Engineer: The target is the ribosomal silencing factor RsfS from Eubacteriales.

Target sequence: MTSLELAKEAAKILDSKKGIDIQAIGVREVTTLADYFVIAAGGSGTQVKALADEVEFQFKQLGISPNHIEGHRSNTWILLDYGNVVVHVFLKETRDFYDLERLWQDGEQIDLSSVLE

Starting minibinder: GYRLSIVRLPREVRRLLLRPLLLLFMGGRGDLEEAKRVVREAAEDYGIDVEVEEVEAETLEEAKKLFKRAKEEYGEDMVAVIRPAEPR

Analyst: All structures here are predicted, and every outcome is computed from them rather than measured.

Engineer: What does R19H+R88I do? Binder Arg19, in helix 2, forms a salt bridge with target Glu70 and touches Trp77 and Leu79; loop residue Arg88 has no steady partner.

Analyst: The modelled interface is about as good, so the parent sequence stays. His19 keeps those neighbours without the salt bridge, and Ile88 reaches target Leu103. The effects may be small or may cancel.

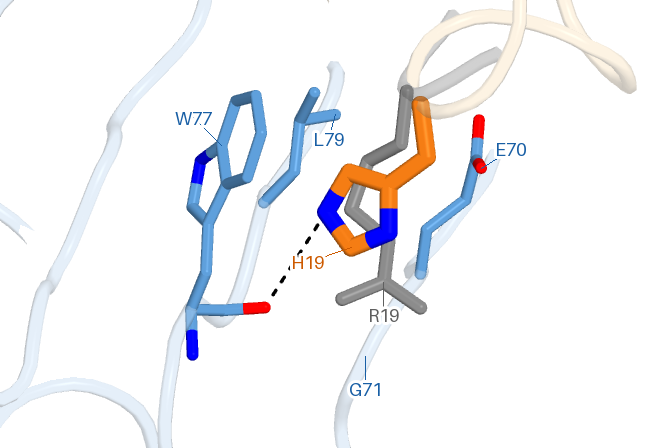
R19H is shown near target Glu70, Trp77 and Leu79, with the old side chain gray, the new one orange and target residues blue. Throughout, dashed lines are the polar contacts of just the one model drawn; the text counts only contacts that most of the models share.

Engineer: And R19W+I82V? Besides that arginine, it replaces Ile82 in strand 3, which pairs backbones with target Val30.

Analyst: The mutant ties by the score and is set aside. Trp19 adds target His72 but loses the polar bonds to Glu70, possibly an even trade. Val82 preserves the pairing.

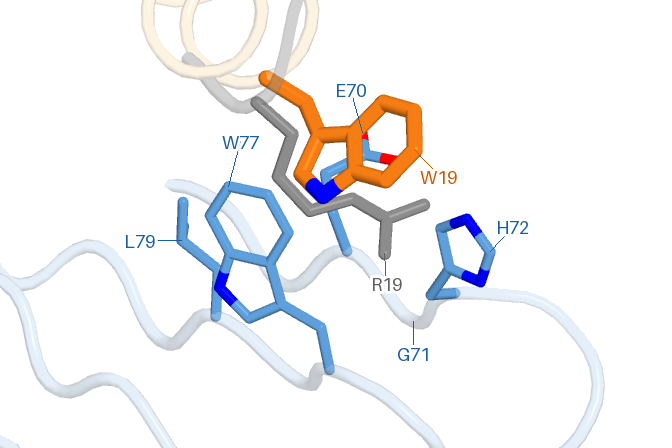
R19W is shown with target Glu70, His72, Trp77 and Leu79.

Engineer: What about V81S, in strand 3, where valine rests against target Trp104?

Analyst: Predicted binding is about the same, so valine stays. Ser81 hydrogen-bonds to the backbone of target Val30 and touches Thr31, perhaps offsetting the lost nonpolar contact.

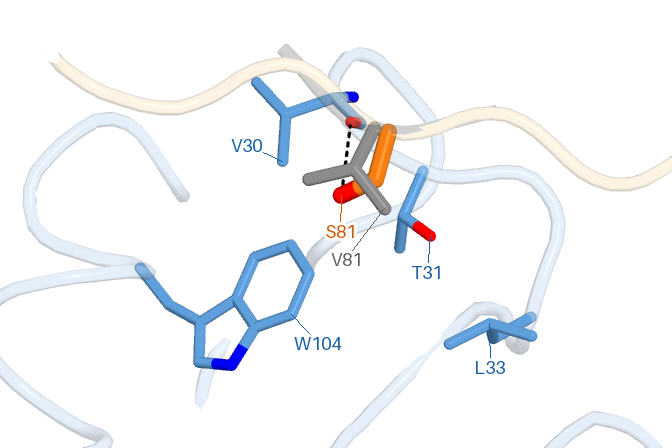
V81S is shown with target Val30, Thr31 and Trp104.

Engineer: How does R14Y fare? Arg14, in helix 1, only grazes target Thr32.

Analyst: The modelled interface improves, and this becomes the parent sequence. Tyr14 also just grazes Thr32, so its own contacts don't explain the gain. Elsewhere, binder Leu16 and Met78 gain backbone hydrogen bonds to target His68 and Thr32.

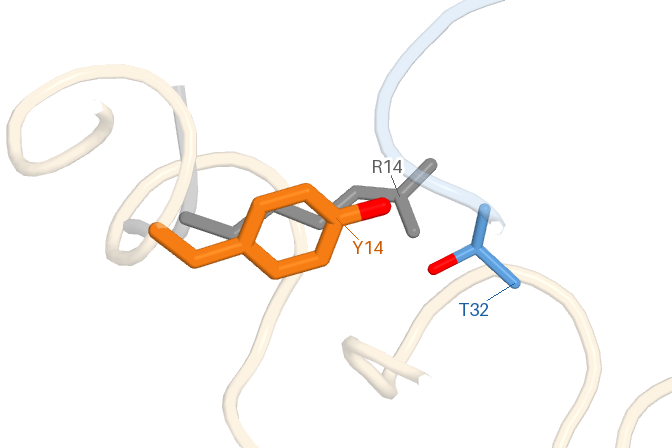
R14Y is shown beside target Thr32.

Engineer: And F67W+V79P+I82L? Phe67, in helix 4, lies along the target loop from Glu29 to Thr32; in strand 3, Val79 touches target Leu33 and Ile82 touches Val30.

Analyst: This is expected to hurt and is dropped. Trp67 and Leu82 keep their partners, but Pro79 hardly reaches Leu33. Proline may distort the strand, though its effect isn't isolated.

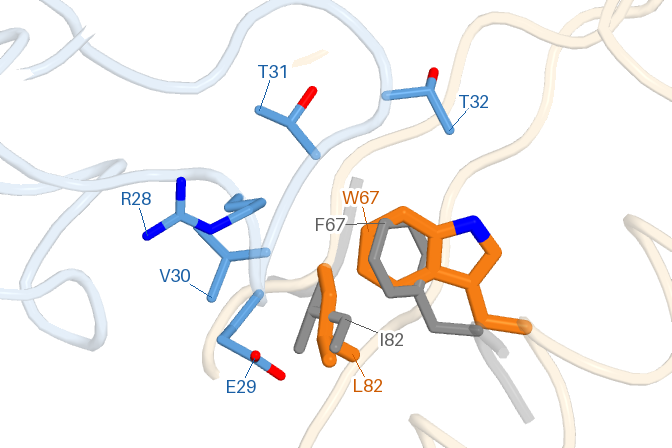
F67W+I82L is shown along target Arg28 to Thr32.

Engineer: What about F67H alone, against that same loop?

Analyst: It is level by the score and isn't kept. His67 retains the contacts and hydrogen-bonds to the backbone of target Glu29 and Thr32, perhaps just repaying the cost of burying a polar ring.

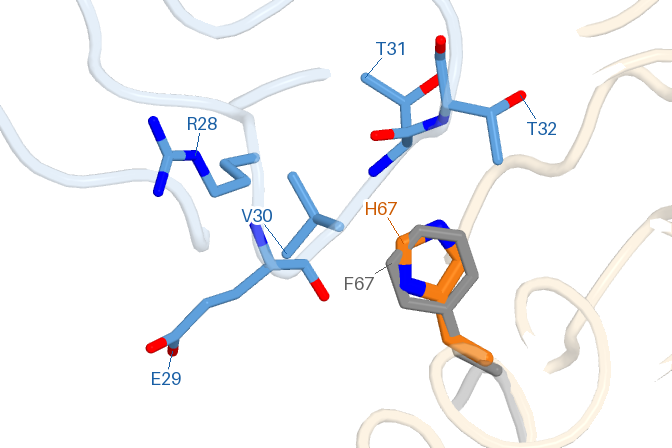
F67H is shown along target Arg28 to Thr32.

Engineer: And R19H+A80L? Arg19 touches target Glu70, Trp77 and Leu79, while the backbone of Ala80, in strand 3, bonds to target Thr31 and Thr32.

Analyst: The mutant is predicted to bind more weakly and is discarded. Those contacts survive, and Leu80 also presses against Thr32. R19H was tolerated in another combination, so I suspect the bulk at position 80.

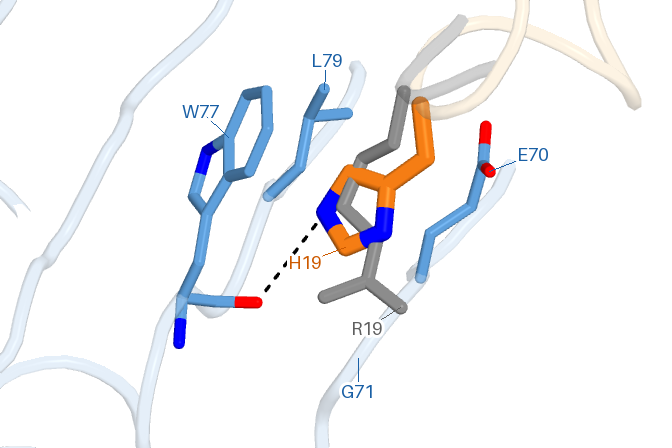
R19H is shown with target Glu70, Trp77 and Leu79.

Engineer: What of R29Q+K64N+A80H? Loop residue Arg29 contacts target Phe97 and Tyr98, Lys64 in helix 4 forms a salt bridge with target Glu29, and Ala80 holds the two threonines.

Analyst: The modelled interface deteriorates sharply, so the parent sequence stays. The binder sits differently, with Gln29 and Asn64 scarcely reaching the target. His80 bonds to Thr32 but loses the backbone pairing, which may have anchored the binder. No single substitution can be blamed.

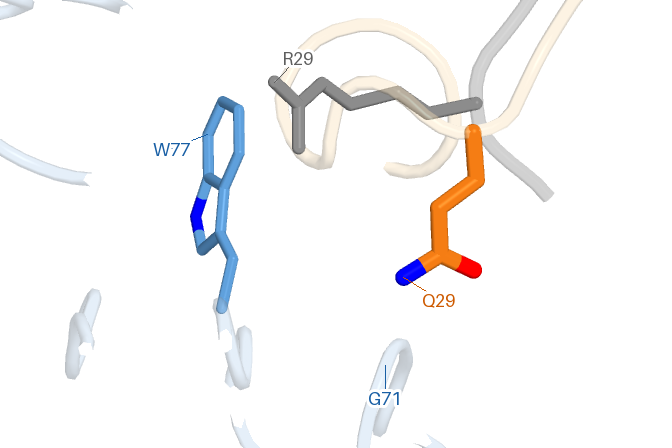
R29Q is shown near target Gly71 and Trp77, with the old binder laid onto the new pose.

Engineer: How about L18I+R19M in helix 2? Leu18 touches target Leu79 and Asp81, and Arg19 lies against Glu70, Trp77 and Leu79.

Analyst: The pair is predicted to stabilize the complex and is carried forward. Ile18 adds target Leu33, Met19 adds Gly71, and both keep their backbone bonds to Glu70. These nonpolar shapes may fit the largely hydrophobic patch better.

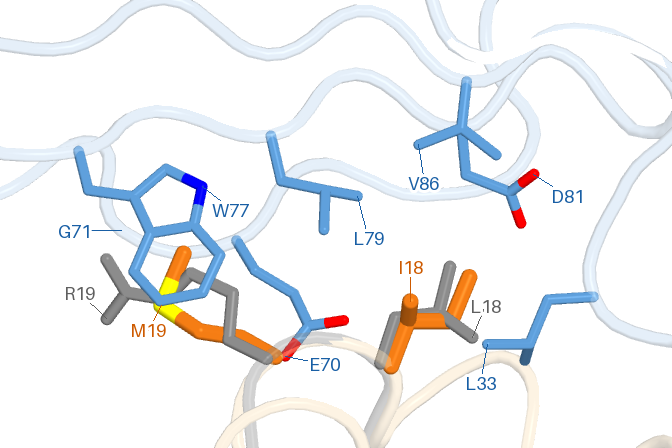
L18I+R19M is shown with target Leu33, Glu70, Gly71, Trp77 and Leu79.

Engineer: And G30V+I48V, both in loops? Gly30 brushes target Phe97 and Tyr98; Ile48 has no steady contact.

Analyst: It is expected to make little difference and isn't kept. Neither valine engages the target consistently, which probably explains why.

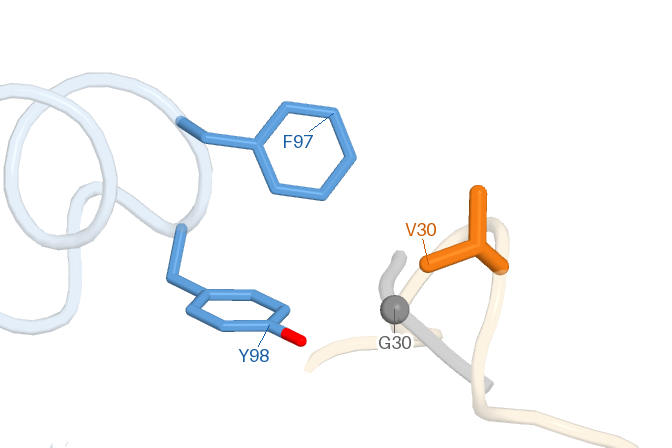
G30V is shown near target Phe97 and Tyr98.

Engineer: What does V81S do in this parent sequence, where Val81 still touches target Trp104?

Analyst: The modelled interface holds level, and valine stays. Here Ser81 keeps the Trp104 contact, so little seems to change locally.

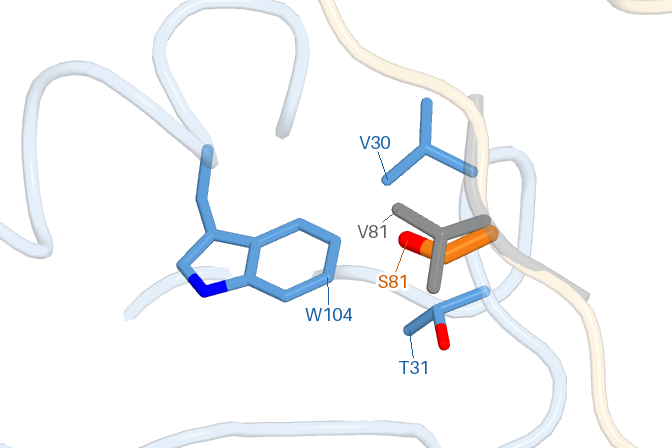
V81S is shown with target Val30, Thr31 and Trp104.

Engineer: And L9I, at a loop position with no steady target contact?

Analyst: Predicted binding is essentially unchanged, presumably because Ile9 also lies outside the interface. Leucine stays.

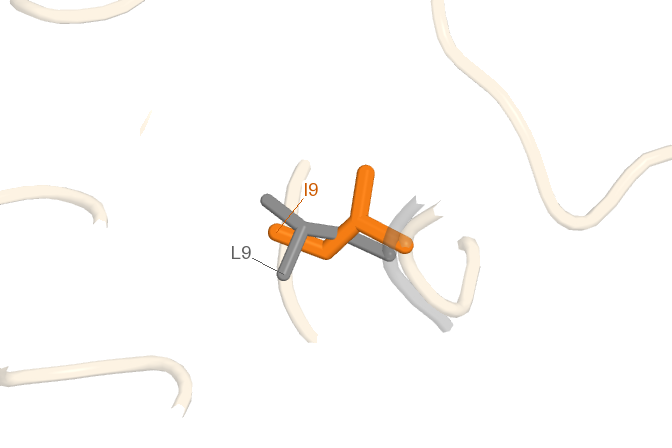
L9I is shown with no target residue close enough to draw.

Engineer: What about M26G+V79R? Met26, in helix 2, nestles against target Trp77, Tyr98 and Leu100, and Val79 against Leu33.

Analyst: It is far inferior by the score and is dropped. Both new residues make only marginal contact, and binder Arg15 loses its salt bridge to target Asp81. Lost hydrophobic packing at either site could be responsible, and glycine may also loosen the helix.

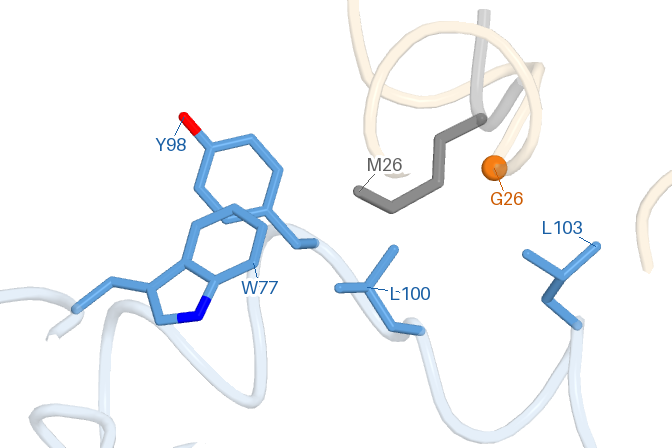
M26G is shown with target Trp77, Tyr98, Leu100 and Leu103.

Engineer: And L16I+L17I? Leu16, in helix 1, contacts target His68, while loop residue Leu17 skims target Glu70.

Analyst: Neither help nor harm is expected, so the parent sequence stands. The isoleucines reproduce the leucines' contacts, suggesting that branching matters little here.

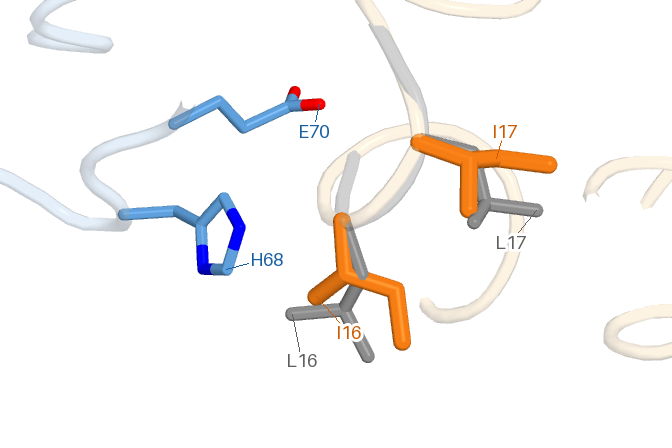
L16I+L17I is shown beside target His68 and Glu70.

Engineer: How does M19Y+L22I fare? In helix 2, Met19 touches target Glu70, Gly71, Trp77 and Leu79, and Leu22 touches target Leu33, Trp77 and Trp104.

Analyst: Much weaker binding is predicted, and it is discarded. Tyr19 loses Gly71 and Leu79, while Ile22 keeps only Trp77. A rigid ring and a beta-branched side chain may follow this surface poorly.

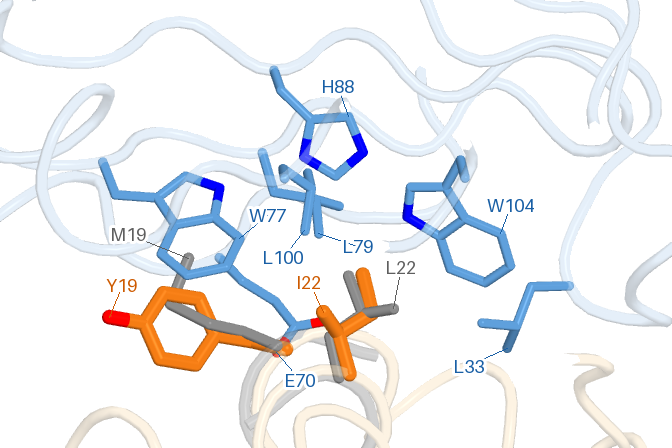
M19Y+L22I is shown with target Leu33, Glu70, Trp77, Leu79 and Trp104.

Engineer: And F67Y+A80E, where both old residues meet the target loop around Thr31 and Thr32?

Analyst: The pair is predicted to destabilize the complex and isn't kept. Tyr67 adds hydrogen bonds to the backbone of target Arg28 and Thr31, and Glu80 leans on Thr32. The contacts don't explain the loss, though bulk or partly buried charge at position 80 might.

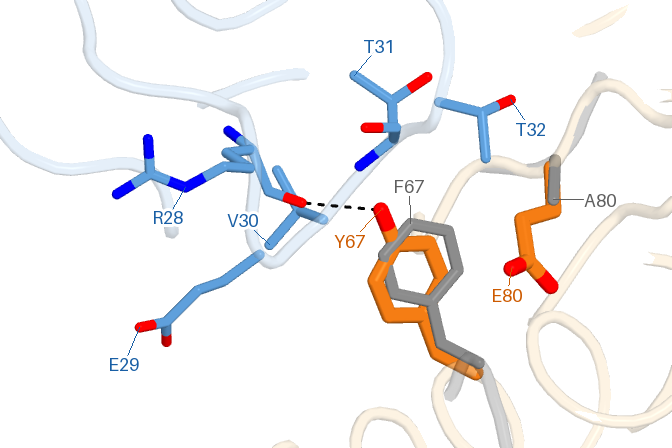
F67Y+A80E is shown along target Arg28 to Thr32.

Engineer: What about L17I+K65R+V81S? Leu17 skims target Glu70, Lys65 in helix 4 has no steady partner, and Val81 touches target Trp104.

Analyst: This mutant is predicted to bind more tightly and becomes the parent sequence. Ser81 bonds to the backbone of target Val30 and touches Thr31, while Ile17 and Arg65 add no contacts. Binder Met19, Leu22 and Phe25 gain target Ile78, Phe37 and Leu33, respectively. V81S alone was neutral, so the gain may depend on the combination.

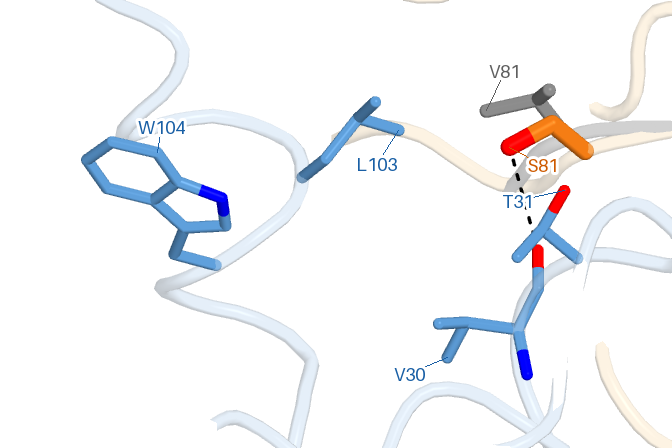
V81S is shown with target Val30, Thr31, Leu103 and Trp104.

Engineer: And I18L+M19H? Ile18 touches target Leu33, Leu79 and Asp81, and Met19 spans target Glu70, Gly71 and Trp77 to Leu79.

Analyst: It is expected to hurt badly and is dropped. Leu18 loses Leu33, His19 loses Gly71 and Ile78, and binder Ser81 loses its hydrogen bond. This again suggests that isoleucine and methionine together fill the patch better.

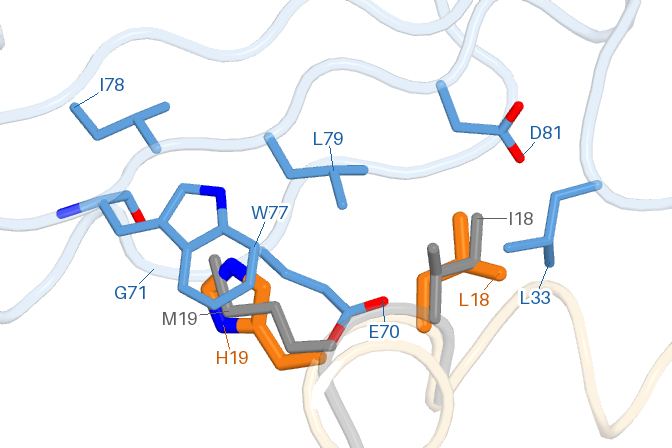
I18L+M19H is shown with target Leu33, Gly71, Trp77, Ile78 and Leu79.

Engineer: What does L22M+F25Y+R29M do? Leu22 touches target Leu33, Phe37 and Trp77; Phe25, also in helix 2, touches Leu33; and Arg29 contacts target Phe97 and Tyr98.

Analyst: The modelled interface deteriorates, so the parent sequence stays. Met22 and Tyr25 reach further, including to target Trp104, but Met29 lacks arginine's bond to the Phe97 backbone, and binder Met19 loses target Gly71 and Ile78. Those losses may outweigh the added packing.

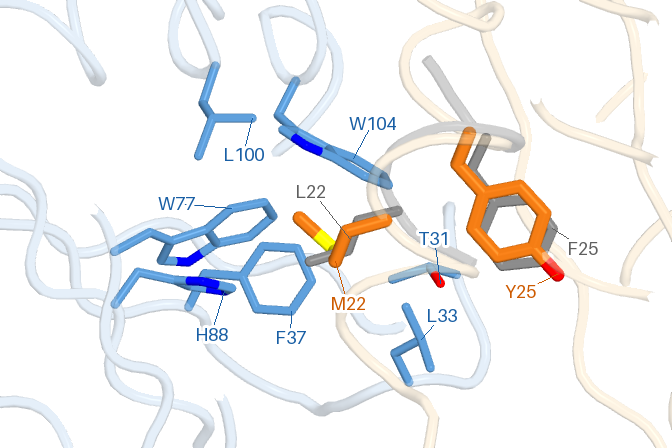
L22M+F25Y is shown with target Leu33, Phe37, Trp77 and Trp104.

Engineer: Which design is best overall?

Analyst: The one carrying R14Y+L17I+L18I+R19M+K65R+V81S, which is far superior to the start by the score and has a confidently predicted interface.

Final sequence: GYRLSIVRLPREVYRLIIMPLLLLFMGGRGDLEEAKRVVREAAEDYGIDVEVEEVEAETLEEAKRLFKRAKEEYGEDMVASIRPAEPR

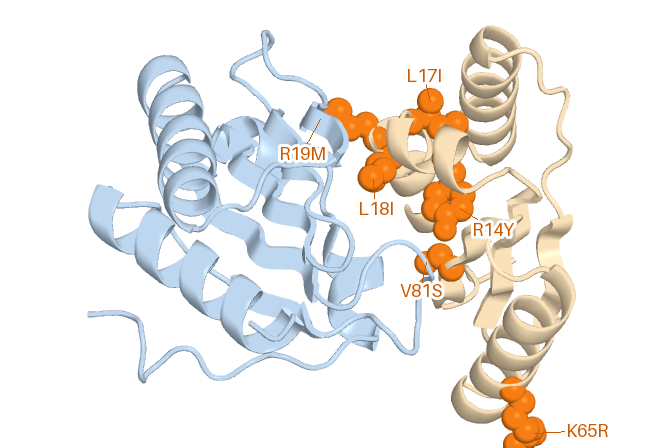
The final complex is shown with the target pale blue, the binder pale orange and the substituted side chains as orange spheres.

Engineer: What does this target want from a binder?

Analyst: The predictions favor a nonpolar face on helix 2. Binder Ile18, Met19, Leu22 and Phe25 cover the patch around target Leu33, Trp77 and Leu79, while binder Met26 reaches target Tyr98 and Leu100. Tyrosine is favored over arginine at binder position 14. Around the edge, binder Arg15 and Lys64 pair with target Asp81 and Glu29, and binder Arg29 bonds to the backbone of target Phe97.

They also favor backbone pairing of binder Ala80 and Ile82 with target Thr32 and Val30, supported by a ring at binder position 67, with serine or valine at 81. Avoid larger residues at 80, proline or arginine at 79, glycine at 26, and Tyr19 together with Ile22, although each warning rests on combined substitutions. Extra contacts alone do not reliably improve predicted binding.